# Designing a minibinder against a citrate lyase acyl carrier protein

A leucine in a short helix near the C-terminus is the most distinctive residue of this site, with side chains from both helices of the starting binder gathered around it. The target is the citrate lyase acyl carrier protein of Lactobacillus acidophilus, and the binder is 70 residues long. None of these binders has been made or tested, so every structure and every effect on binding is a prediction.

Target sequence: MEIKTTAVAGTLESSDIQIMISKGSDGIKIDLESEVKKAYGDQIEKVITETLKKYGLDNVNIKATDKGALDCVIKARTLAAAQRATETQDKPDLEVL

Starting binder: SLEERLEGLNKFWDNIEAKLMVSVIIFKKIPGVSKKIKKKFAQKIAKIIRILGAIYEKEAKKLEKKIAQQ

A model of the two together, with the target as the first chain:
């Protein structure tokens, strides 16, 4: 699976997370902004990473701006961004969730 | 403005798509439902996302054209 364009999913509203995904070269790199980063940053990054790996992506840059999203929201936004960035949204794969 | 309409359409689709994806996650957690039924549900939701996503992209492209013609 290959990144074809930089893509965004999600909003900066309360209880959401905005995920920007772009092509990378050295694994999955996450730049996380979150007011709860000390307490939940590792969990947020784990959910993003697991979703990306299940979708078959392994060299990407992520900018994540968390406004208090639950894990299910993080999964959904990450998959949506990944599908947009790989231009595969015409064949959604929800078994990854 | 046309830009505000496009931004609103993009946000609306983002929220609908996310809610549909979350429904799959919630459905997978329901006890007493077979893996086969859970898979069929995910496939049905994926079809809905595909259909609605195509409609969204068509409408978004119409707005993008109008903005470019300003």
């Amino acid at each position: 699976m290959e990144i074809k364009t930089t893509a965004v999913a999600g909003t900066l509203e309360s209880s959401d997370i905005q995920i920007m995904i772009s092509k990378g070269s050295d694994g999955i790199k996450i730049d996380l902004e979150s007011e709860v980063k000390k307490a939940y940053g590792d969990q947020i990054e784990k959910v993003i990473t697991e979703t990306l790996k299940k979708y078959g992506l392994d060299n990407v840059n992520i900018k994540a701006t968390d406004k208090g999203a639950l894990d299910c929201v993080i999964k959904a936004r990450t998959l949506a961004a990944a599908q947009r960035a790989t231009e595969t949204q015409d064949k959604p794969d929800l078994e990854v969730l | 403005s046309l830009e505000e309409r496009l931004e609103g359409l993009n946000k609306f689709w983002d929220n609908i798509e996310a809610k549909l994806m979350v429904s799959v996650i919630i459905f997978k957690k329901i006890p007493g439902v077979s893996k086969k039924i859970k898979k069929k549900f995910a496939q049905k939701i994926a079809k809905i996302i595909r259909i609605l996503g195509a409609i969204y992209e068509k409408e978004a492209k119409k707005l993008e054209k109008k903005i470019a013609q300003q």

That leucine is target L94. From binder helix 1, M21 reaches it along with target A76, L79, A80 and L97, while D14 and E17 form salt bridges with target R84. From helix 2, A46 and I49 lie against target P92 and L94. Each step mutates the incumbent, the best design so far, and is judged against it. All mutations are in the binder.

## 1. F12L/I30L

Neither F12 in helix 1 nor I30 in the loop keeps a contact with the target. The pair is predicted to be harmless but no improvement, and the starting design stays. The leucines also stay clear of the target. Binder K11 loses its salt bridge to target E13, which suggests that this bridge matters little.

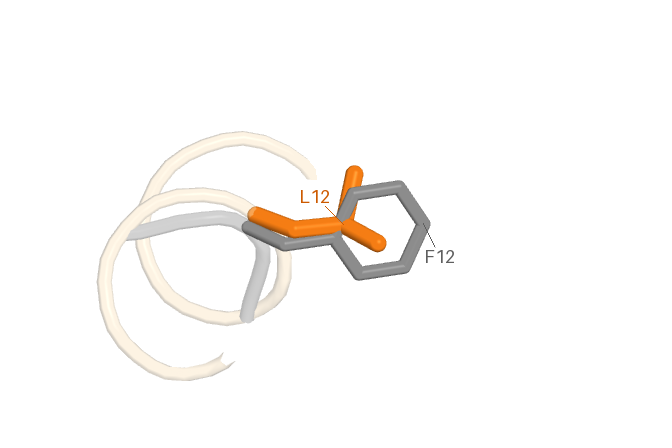
F12L, with the old side chain in gray and the new in orange; target residues, blue in the close-ups, are too distant to appear here. These views use one predicted model apiece and draw its polar contacts as dashes; the text goes by what most predictions agree on, which may be fewer bonds.

## 2. I25F/A46M

I25 in helix 1 rests against target C72, K75 and L97, and A46 in helix 2 against target P92 and L94. The result is a large predicted loss, and both mutations are dropped. The binder can no longer be placed reliably on the target. Larger side chains may crowd the interface, though either mutation could be responsible.

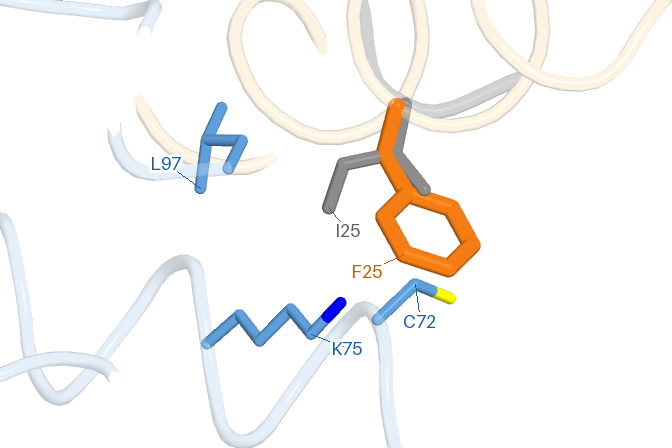
I25F beside target C72, K75 and L97.

## 3. I26E

I26 sits in helix 1 without a lasting target contact. Predicted binding is essentially unchanged with glutamate, so the incumbent stands. E26 only grazes target C72, and probably lies far enough toward the rim to keep its charge in water.

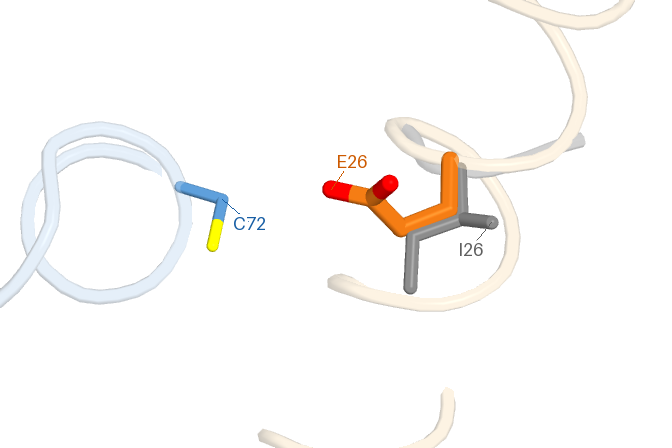
I26E with target C72.

## 4. A46W

This time A46, whose methyl group meets target P92 and L94, changes alone. Tryptophan is expected to hurt badly and is not kept. It reaches target L79, Q83 and L97 as well as the old partners, but binder M21 and V24 both lose target L94. The indole seems to intrude where helix 1 normally packs, making its contacts at its neighbours' expense.

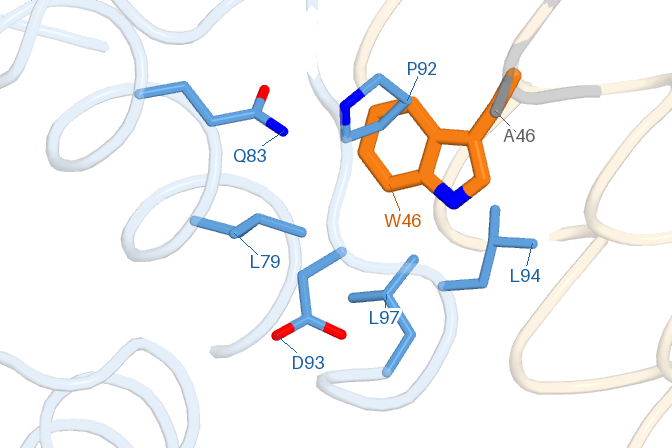
A46W among target L79, Q83, P92, D93, L94 and L97.

## 5. M21L

M21 extends from helix 1 into the hydrophobic patch of target A76, L79, A80, L94 and L97. Leucine is predicted to impair binding severely, and methionine stays. No dependable bound arrangement emerges, so there are no new contacts to inspect. Both residues are hydrophobic, which points to shape: the shorter, branched leucine may be unable to span the patch.

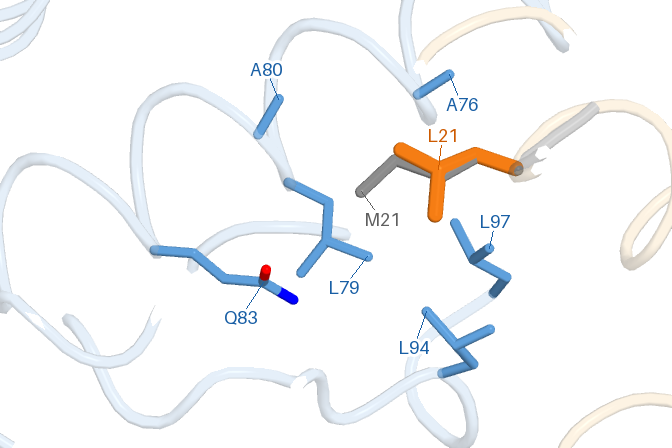
M21L with target A76, L79, A80, Q83, L94 and L97.

## 6. K40E

K40, in helix 2, has no regular partner on the target. Reversing its charge is predicted to be harmful, and the lysine is retained. E40 finds no partner either. Elsewhere, binder K11 loses its bridge to target E13, and binder R50 trades packing against target D90 for a hydrogen bond to its backbone. These shifts do not clearly explain the loss.

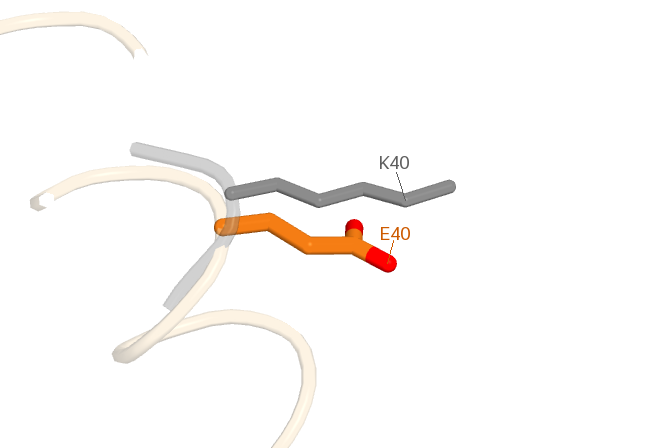
K40E, with no target residue near enough to draw.

## 7. I45W

I45 in helix 2 leans on target L94. Tryptophan is predicted to be harmless here, without displacing the incumbent. W45 only brushes that leucine, while other contacts shift, including a new one between binder A42 and target E95. Position 45 appears more forgiving than 46, perhaps because a large ring can turn outward.

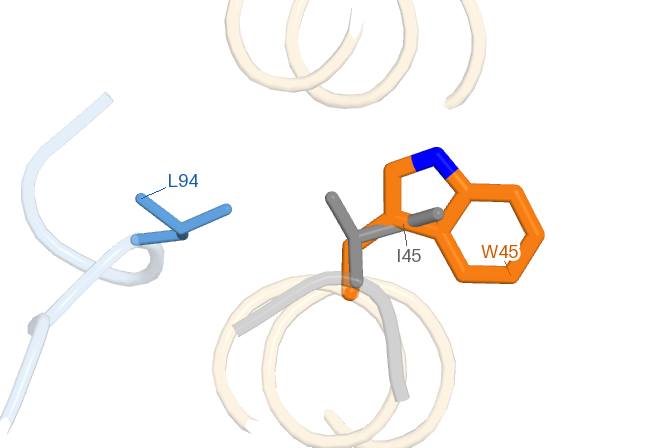
I45W next to target L94.

## 8. A60R

A60 lies late in helix 2 and does not engage the target. Arginine brings a predicted gain, and this design becomes the incumbent. R60 makes no persistent target contact either, so the interface offers no explanation. An effect on the helix or on long-range electrostatics is possible.

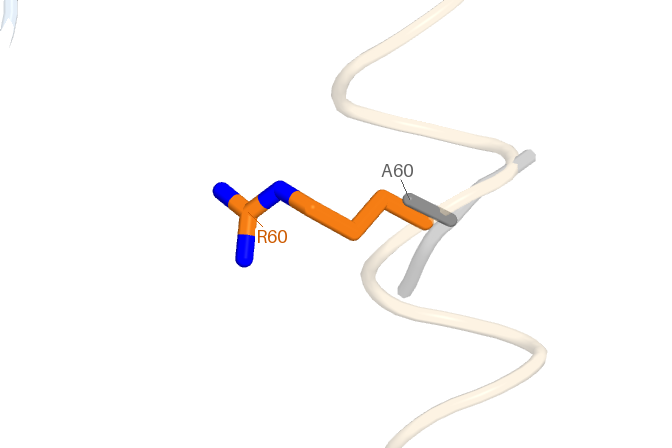
A60R, with no target residue in drawing range.

## 9. I49F/R50I

In helix 2, I49 covers target P92 and L94, and R50 lies along target D90 and P92. Together the mutations are expected to hurt greatly, and neither is carried forward. F49 keeps P92 but loses L94, I50 retains both partners, and binder K11 loses its salt bridge. Poorer packing around L94 or removal of a positive charge near D90 could account for this, but the step cannot separate them.

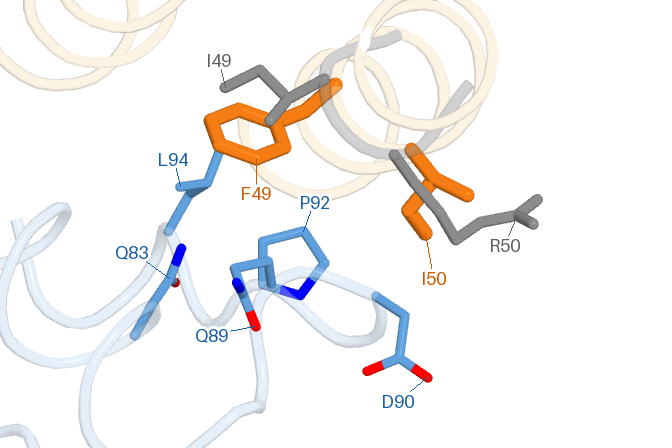
I49F/R50I with target Q83, Q89, D90, P92 and L94.

## 10. M21Y/A46I

M21 spans the patch from target A76 to L97 and shares target L94 with A46, which also touches target P92. Changing both gives a predicted loss, leaving the incumbent in place. Y21 keeps methionine's partners and adds a hydrogen bond to target Q83, while I46 holds L94 but loses P92. The branched isoleucine may fit poorly, although the tyrosine could also be at fault.

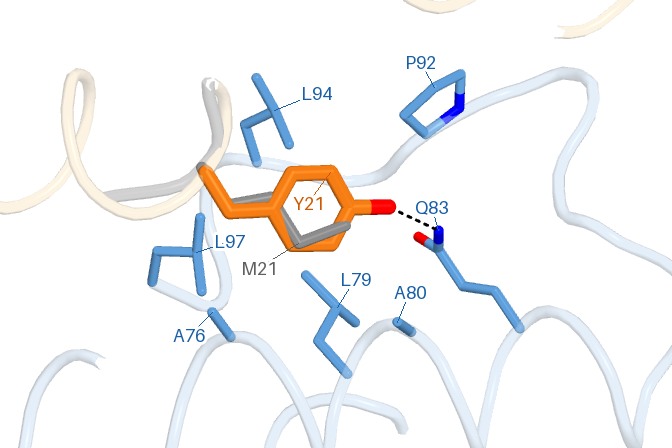
M21Y among target A76, L79, A80, Q83, P92, L94 and L97.

## 11. A18L/K36L

In the incumbent, A18 of helix 1 only skims target A76 and R77, and K36 of helix 2 has no stable contact. The pair is predicted to improve binding, and both mutations join A60R in a new incumbent. L18 settles against target V73 and R77, whereas L36 stays off the target. Filling spare room at position 18 is the likelier cause, though this step alone cannot assign the credit.

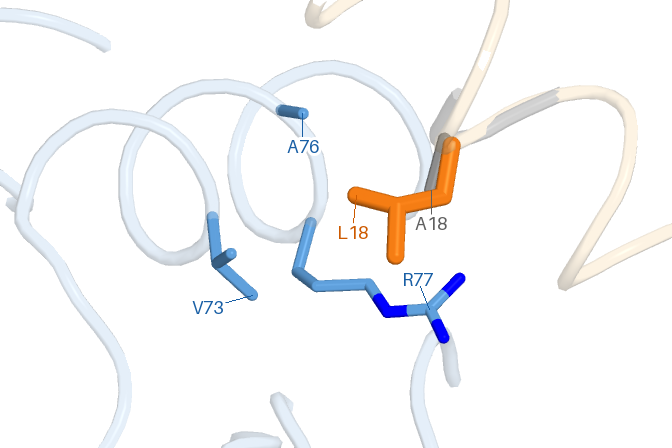
A18L facing target V73, A76 and R77.

## 12. I26M/K62E

Neither I26 in helix 1 nor K62 in helix 2 holds on to the target. The combination is predicted to be harmful and is discarded. The new residues make no lasting contacts, while binder K11 loses target E13 and binder K28 stops packing against target L97. How either mutation would cause this is unclear.

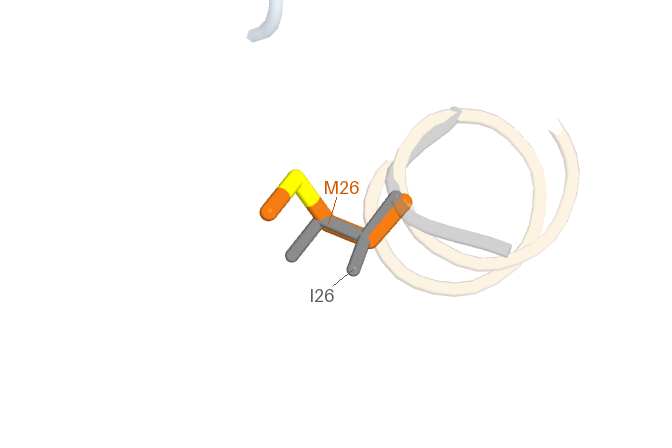
I26M, with no target residue close enough to show.

## 13. L18M

L18 now rests on target V73 and R77. Methionine is expected neither to help nor to hurt, so leucine remains. M18 keeps R77 but not V73; binder N15 gains a hydrogen bond to target R77, and binder A46 loses target P92. The V73 contact thus seems dispensable when a sizeable nonpolar side chain still lies along the arginine.

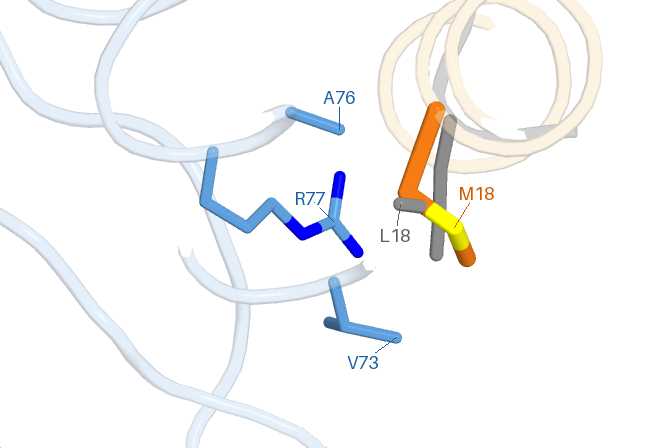
L18M with target V73, A76 and R77.

## 14. E7K

E7, early in helix 1, makes no sustained contact with the target. Lysine is predicted to impair binding and is rejected. K7 gains no partner, and distant binder K28 loses its packing against target L97, which leaves the cause uncertain. Since K40E is also a predicted loss, net charge alone cannot explain these positions.

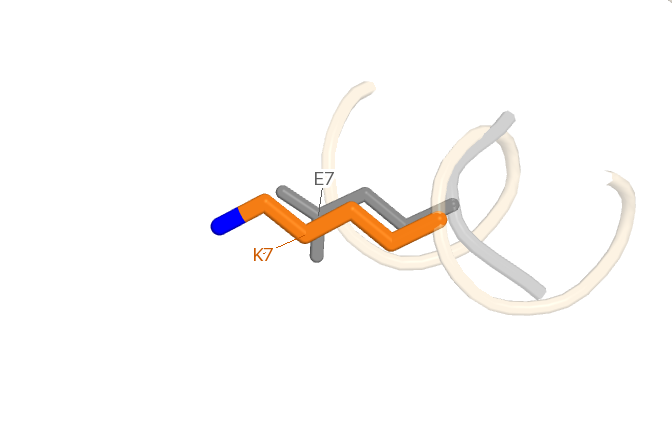
E7K, with no target residue near enough to appear.

## 15. K39H

K39 in helix 2 lies against target E95 without forming a salt bridge. Histidine is predicted to be helpful and enters the incumbent. H39 preserves the packing and adds a hydrogen bond to E95. Its compact ring may meet the glutamate in a better-defined position than the flexible lysine does.

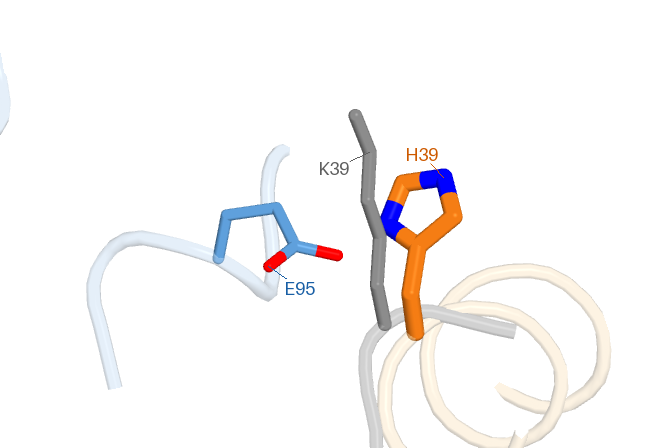
K39H beside target E95.

## 16. L18A

L18, in contact with target V73 and R77, returns to its original alanine while L36 stays. This is a predicted loss, so leucine is kept. A18 touches only R77, and binder V24 loses target L94. New polar links from binder D14 and N15 to target R77 do not make up the difference. With position 18 now isolated, and methionine tolerated there, nonpolar bulk looks like the useful property.

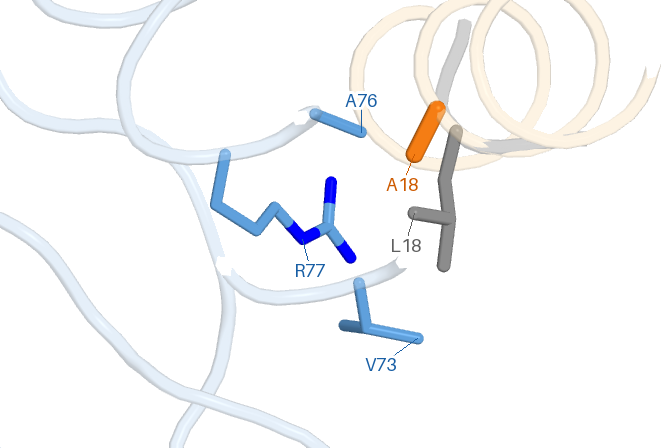
L18A alongside target V73, A76 and R77.

## 17. H39R

H39 both packs against target E95 and hydrogen-bonds to it. Arginine is predicted to be harmless, with no gain, and histidine stays. R39 keeps the packing without the hydrogen bond, while binder N15 gains one to target R77. The bond to E95 is therefore unlikely to be the whole story; histidine and arginine both offer a flat polar group, which may suit this spot better than lysine's amine.

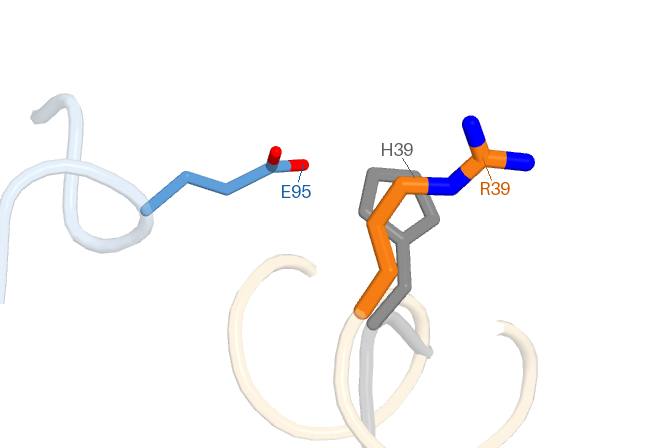
H39R beside target E95.

## 18. M21W/R50M

M21 occupies the central hydrophobic patch, and R50 flanks target D90 and P92. A large predicted loss follows, and the incumbent holds. W21 gains target P92 but loses target A80, while M50 keeps arginine's partners. Target L94 exchanges binder V24 and I45 for A42 and Q43, and binder H39 loses its hydrogen bond. The indole may be shifting the helices, though the lost charge at position 50 could contribute.

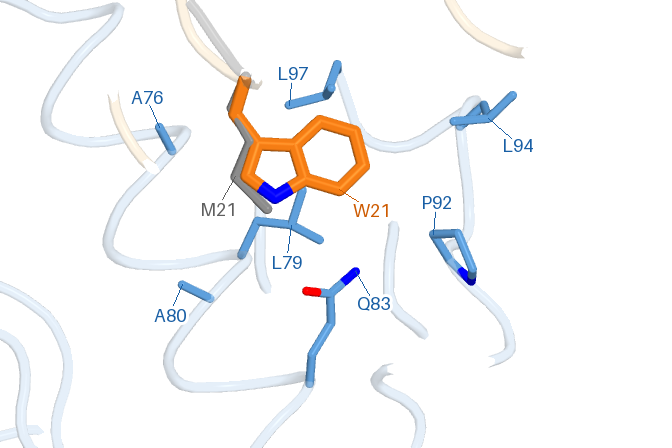
M21W among target A76, L79, A80, Q83, P92, L94 and L97.

## The final design

The best design is the incumbent from step 15, carrying A18L/K36L/K39H/A60R. It represents a large predicted gain over the start, and its interface is modelled with confidence.

Final binder: SLEERLEGLNKFWDNIELKLMVSVIIFKKIPGVSKLIKHKFAQKIAKIIRILGAIYEKERKKLEKKIAQQ

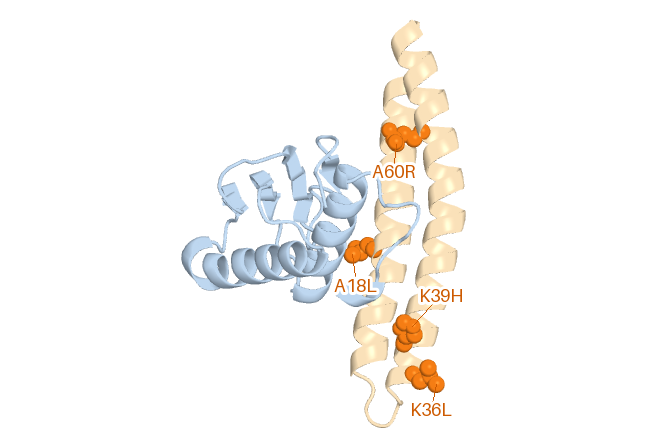
The final complex, with the target in pale blue, the binder in pale orange and the side chains that differ from the start as orange spheres.

## What this target wants from a binder

The predictions favor a closely fitted hydrophobic surface around target L94 and the adjoining A76, L79, A80 and L97. At its centre they prefer flexible methionine at binder position 21 and small alanine at 46, surrounded by binder V22, V24, I25 and I49. Position 18 does best with leucine or methionine against target R77, and position 39 with histidine or arginine against target E95.

Polar contacts border this core in the final model: binder D14 and E17 pair with target R84, binder K28 bonds to the backbone of target L97, and binder E57 bonds to target Q89. These binder residues are never mutated, so their individual worth is unknown. Arginine is also favored at binder position 60, for no evident structural reason.

The clearest things to avoid are leucine at 21 and tryptophan at 46. Other enlargements at 46, aromatics at 21, 25 or 49, and replacements of R50 are also predicted losses, but only as parts of double mutations. Binder positions 26 and 45 have more latitude, tolerating glutamate and tryptophan respectively. Residues away from the interface still need care, since E7K and K40E are each expected to hurt.